Mutating a minibinder against a cyanobacterial cohesin domain

The target was a cohesin domain-containing protein from Cyanophyceae.

Target sequence: MPNIINVGFSIQVEGGPQVPVAPIKIPVEAYDKIEVSVKPGAEVDIDVQPGEKAVSFLLIKSSMYTPSDAADDKKLTYQPQGKPAISLDNPQIYLGTESITTLLGAVKKIKFSNKLEDEAAGSGGGAAGTIATAGAEKDPAVIEILVGRDATLPAPAPEPSSTPAPETAPSP

Starting binder sequence: GEINIEIDMFIKGKVVTVTITIVEDGEEETFVEVYDDLEKVLNELARYFGNPTAAQSVKQFLRAVLEANQ

All structures and binding effects described here were computed rather than measured, and may be mistaken.

The first design introduced E6H and A46F into the starting binder, and the predicted effect was neutral. F46 kept its backbone hydrogen bond to target S99 and added packing against S99, T102 and L103, while H6, in the first strand, loosened its contact with target G8. Any gain and loss may have cancelled. The starting binder remained the parent sequence, the basis for further mutations.

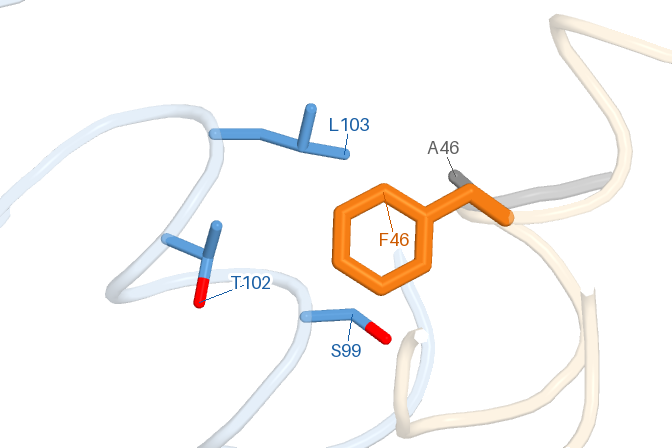
A46F beside target S99, T102 and L103, with the old side chain in gray, the new one in orange and target residues in blue. The close-ups each come from a single predicted structure, whose polar contacts are dashed; the text goes by what most predictions agree on, which may be fewer bonds.

K12S with G50R was predicted to be tolerated, without improving on the parent sequence. S12 added a hydrogen bond to target E14. In the loop after the first helix, R50 reached target I24 and G96, and its backbone bonded to S99 in place of L95. Neither mutation was kept.

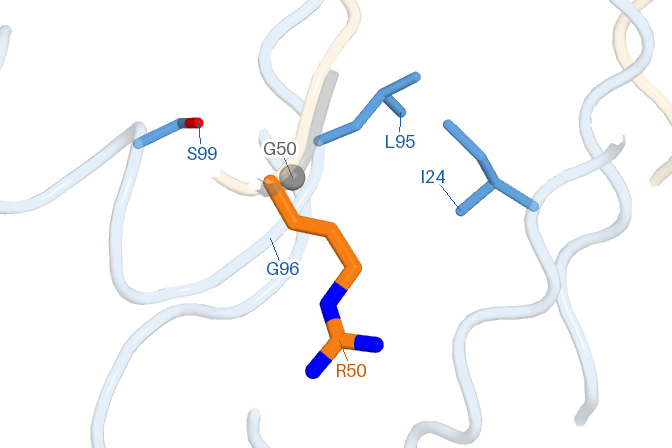
G50R with target I24, L95, G96 and S99.

The design carrying I20K and N69L outperformed the parent sequence in silico and replaced it. In the second strand, I20 had simply packed against target I93. Lysine preserved that contact and added hydrogen bonds to target N90 and the P91 backbone, plausibly because its long hydrocarbon stem ends in a polar group. L69 made no steady target contact, though its contribution could not be separated.

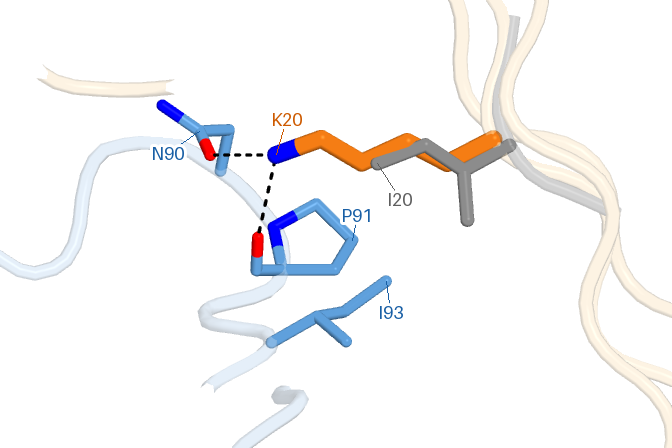
I20K with target N90, P91 and I93.

Adding I3M and I22R gave a design expected to be a stronger binder, and both were carried forward. I3 had rested against target Y31, whereas the flexible, unbranched methionine also reached target I5 and F57 and paired its backbone with I4 and N6. R22 still touched target L59 but brought a positive charge near K61. Better anchoring of the first strand therefore seemed the likelier benefit.

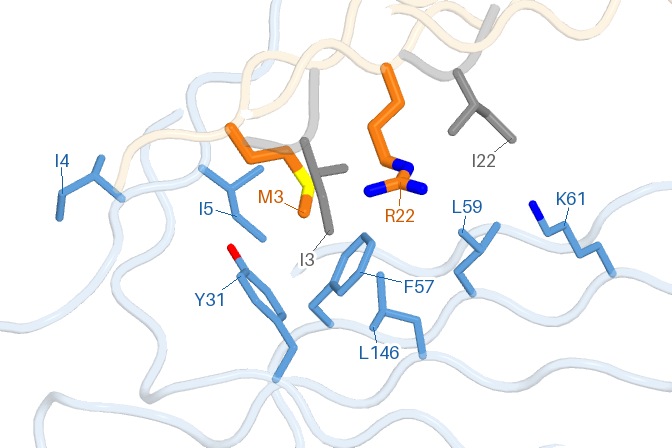
I3M and I22R with target I4, I5, Y31, F57, L59, K61 and L146.

K40N was predicted to be damaging and was discarded. K40, in the first helix, had formed a salt bridge with target D89, while the shorter, neutral asparagine made no steady contact. Binder R47 and G50 also lost hydrogen bonds to target Y94 and L95. As the only mutation in this design, it suggested that the charge pair helped seat the helix.

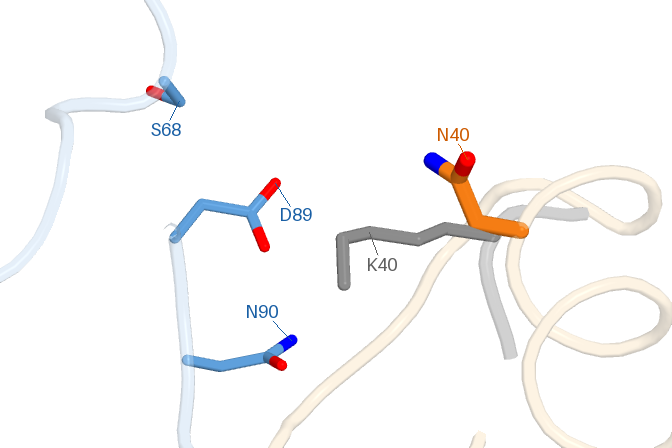
K40N with target S68, D89 and N90.

With D8N and F31Y, the design underperformed in silico, and the parent sequence stayed. N8 exchanged packing against target S10 for a hydrogen bond. In the third strand, Y31 of the binder kept contact with target P91 but traded K61 for I93. The salt bridge to target D89 and hydrogen bonds to Y94 and S99 disappeared, hinting at a disturbed first helix, for which either mutation could have been responsible.

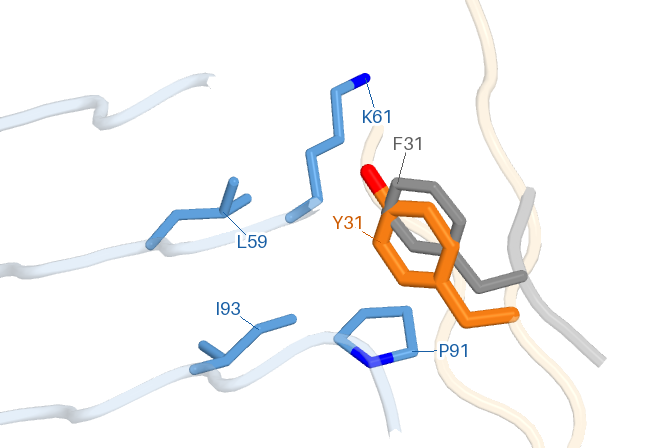
F31Y with target L59, K61, P91 and I93.

The predicted effect of M3I with Y48K was strongly negative, and the pair was rejected. No reliable bound arrangement emerged. Isoleucine had been compatible with position 3 in earlier designs, so suspicion fell mainly on Y48K. The tyrosine had lain against target F9 and L95, a nonpolar surface where a lysine charge would probably be costly to bury.

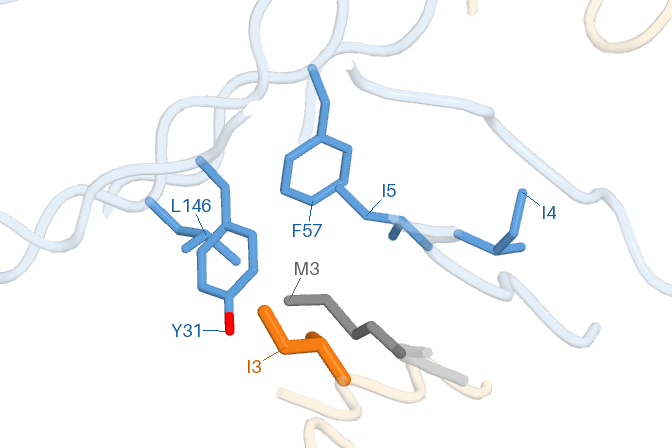
M3I with target I4, I5, Y31, F57 and L146.

Combining I5G with D8E produced what was expected to be a much weaker binder, so neither was retained. The model could not place it convincingly on the target. Binder I5 had nestled among target I5, V7, F57 and L95 while its backbone paired with N6 and G8. Glycine removes that side chain and favors strands poorly, a likely explanation, although lengthening D8 beside target S10 may have contributed.

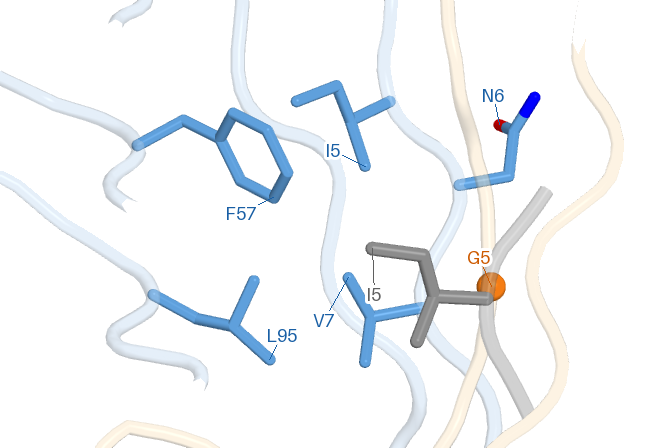
I5G, laid onto the earlier design's pose, with target I5, N6, V7, F57 and L95.

G50H and V65Q together were predicted to be damaging and were dropped. H50 only grazed the target, losing the backbone hydrogen bonds that glycine had made to L95 and S99. In the second helix, polar Q65 gave up valine's packing against target V13 and P17. Because arginine had been tolerated at position 50 in another design, bulk there seemed an incomplete explanation.

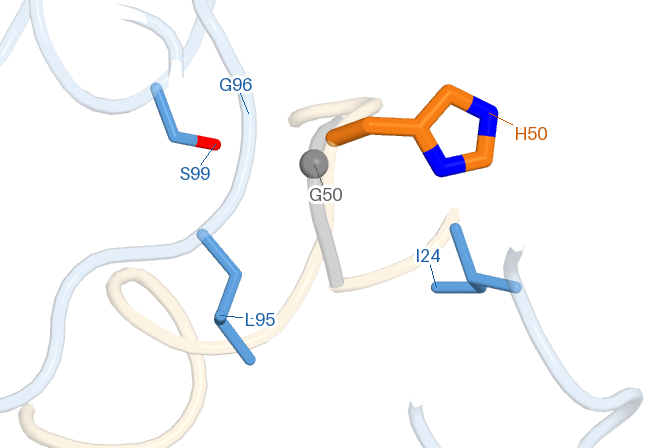
G50H with target I24, L95, G96 and S99.

For F49I with V65I, the predicted effect was positive, and this design became the parent sequence. I49 touched target F9 and V21, as phenylalanine had, and I65 retained target V13 and P17. Binder M9 and L45 now also packed against target F9. The smaller residue at 49 may have let its neighbors close in, though the larger one at 65 could also have improved the fit.

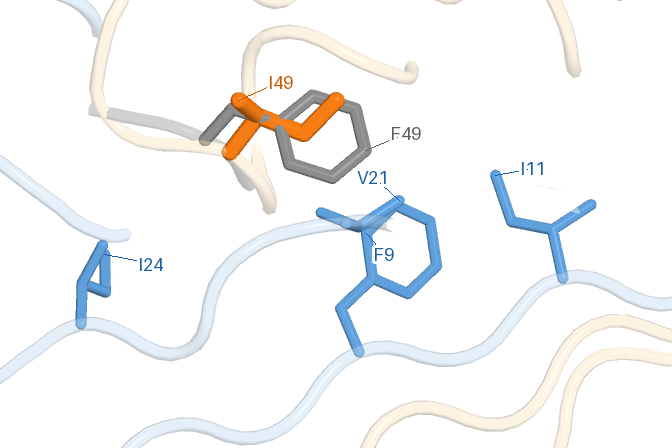
F49I with target F9, I11, V21 and I24.

The design with E24R and E29W underperformed severely in silico and was set aside. R24 placed a positive charge near target K33, and W29 abolished the salt bridge from E29 to target K61 without making a steady contact of its own. The binder shifted, and its M3 and I5 lost packing. Both mutations seemed poorly suited to this lysine-bearing part of the target.

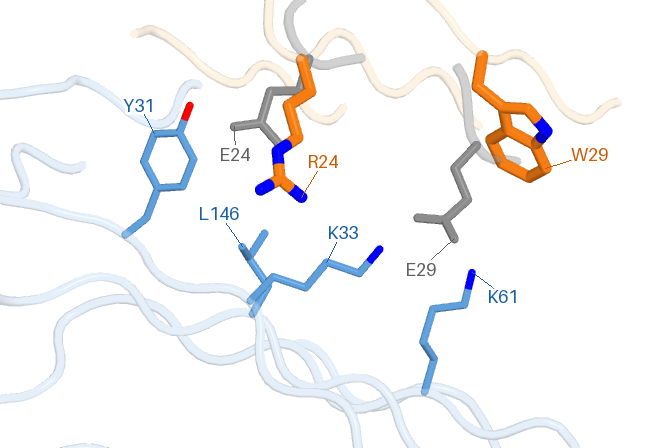
E24R and E29W with target Y31, K33, K61 and L146.

I5H with R47I was predicted to be highly damaging, leaving the parent sequence unchanged. No dependable complex was obtained. Histidine put a polar ring where isoleucine had met target I5, F57 and L95. At position 47, isoleucine could not supply arginine's side-chain hydrogen bonds to target Q92 and Y94. Either loss might have been enough.

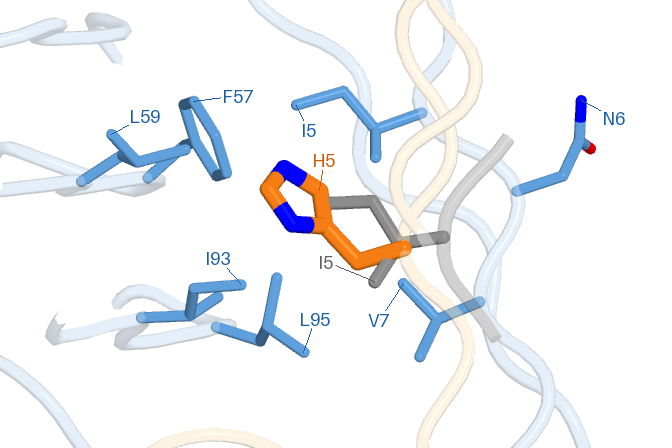
I5H, laid onto the earlier design's pose, with target I5, N6, V7, F57, L59, I93 and L95.

On its own, E24Q was predicted to be advantageous, and it was adopted. Glutamate had only brushed target Y31, and glutamine only brushed Y31 and L146, so the contacts did not explain the gain. A neutral side chain may suit this partly nonpolar edge better than either charge.

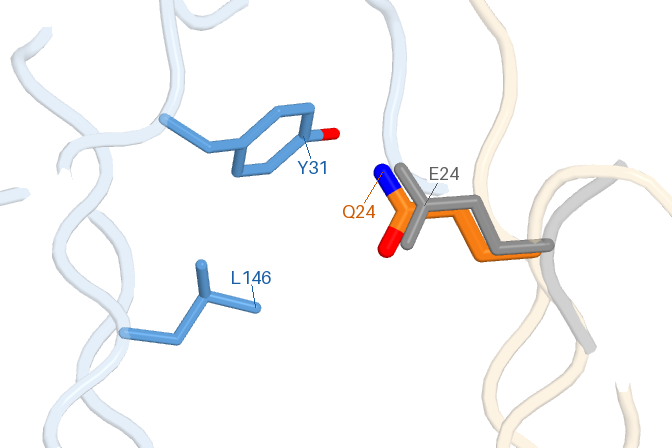
E24Q with target Y31 and L146.

A much weaker binder was expected from E2S with M9I, and the pair was not kept. S2 lost only glancing contacts with target I4 and N6. I9 preserved backbone pairing with target S10 and Q12 and packing against I11, but no longer reached F9. Binder M3 and I5 also lost contacts. Methionine's reach probably mattered, although M9I was not tested alone.

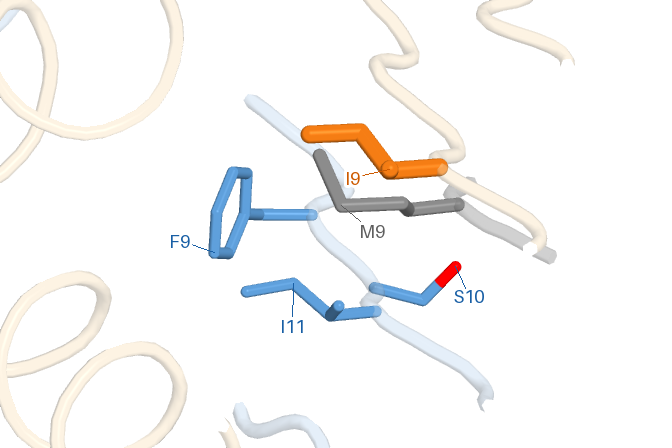
M9I with target F9, S10 and I11.

V34K made no appreciable difference in silico and was not adopted. Neither side chain at this third-strand position made steady contact with the target, which probably explained the tolerance. A hydrogen bond between binder N51 and target E98 was lost at no evident cost.

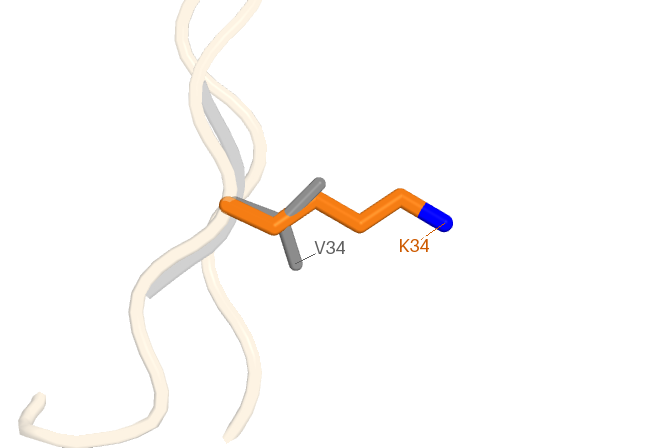
V34K, with no target residue close enough to be drawn.

F10Q was likewise predicted to be tolerated, and the parent sequence stood. Phenylalanine had lain against target Q12 and E14, while glutamine touched only Q12. These polar neighbors apparently had little need of an aromatic partner.

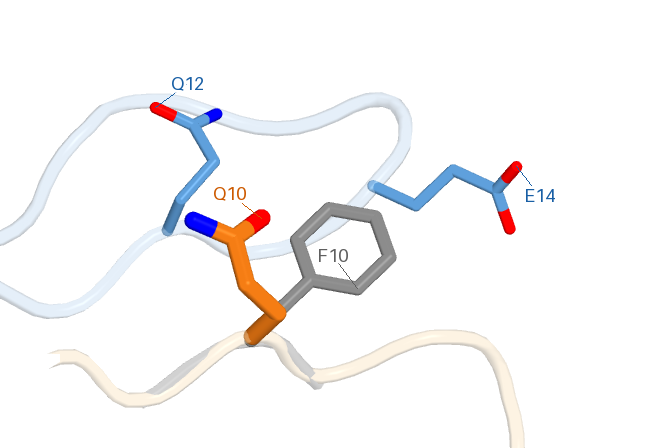
F10Q with target Q12 and E14.

The predicted effect of I49R was strongly negative, and it was rejected. Arginine abandoned target F9 and V21 and merely skimmed S99. The binder moved, and its M9 also lost contact with target F9. Since both phenylalanine and isoleucine had fitted here, the site appeared to need a hydrophobic side chain.

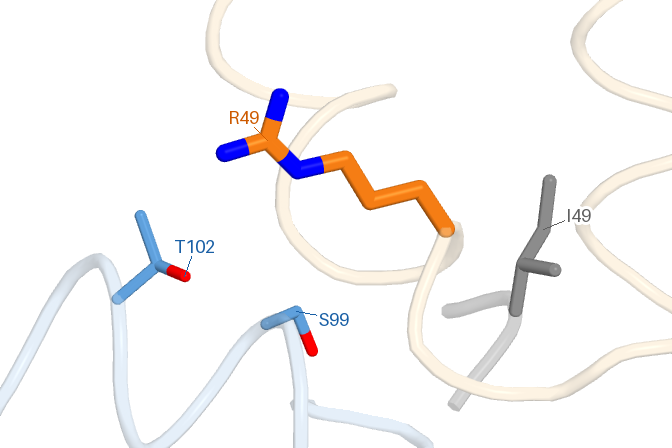
I49R with target S99 and T102, with the old binder laid onto the new pose.

The best design overall was the one obtained on adding E24Q. It carried I3M, I20K, I22R, E24Q, F49I, V65I and N69L, had a confidently modelled interface, and was expected to be a much stronger binder than the starting sequence.

Final binder sequence: GEMNIEIDMFIKGKVVTVTKTRVQDGEEETFVEVYDDLEKVLNELARYIGNPTAAQSVKQFLRAILEALQ

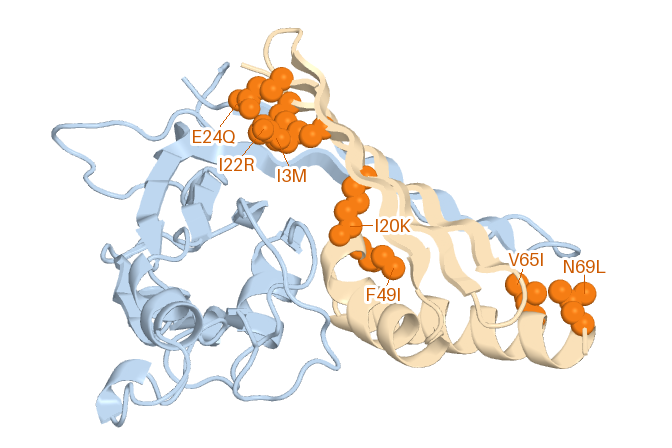
The final complex, with the target in pale blue, the binder in pale orange and side chains that differ from the start as orange spheres.

The predictions favored a binder whose first strand paired with the target backbone from I4 to E14 and presented hydrophobic side chains at positions 3, 5, 7, 9 and 11. Methionine suited 3 and 9, and isoleucine suited 5, beside target F57 and L95. Binder L45, Y48 and I49 covered target F9, while I65 met target V13 and P17. Around this core, the favored polar partners were binder K40 for target D89, E29 for K61, R47 for Q92 and Y94, and K20 for the P91 backbone, with neutral glutamine at 24. Positions 10 and 34 accepted polar replacements.

The clearest predicted liabilities, each shown by a single mutation, were arginine at 49 and loss of the lysine at 40. With less certainty, because the mutations came in pairs, the predictions also argued against glycine or histidine at 5, isoleucine at 9 or 47, lysine at 48, glutamine at 65, and arginine at 24 combined with loss of the acid at 29.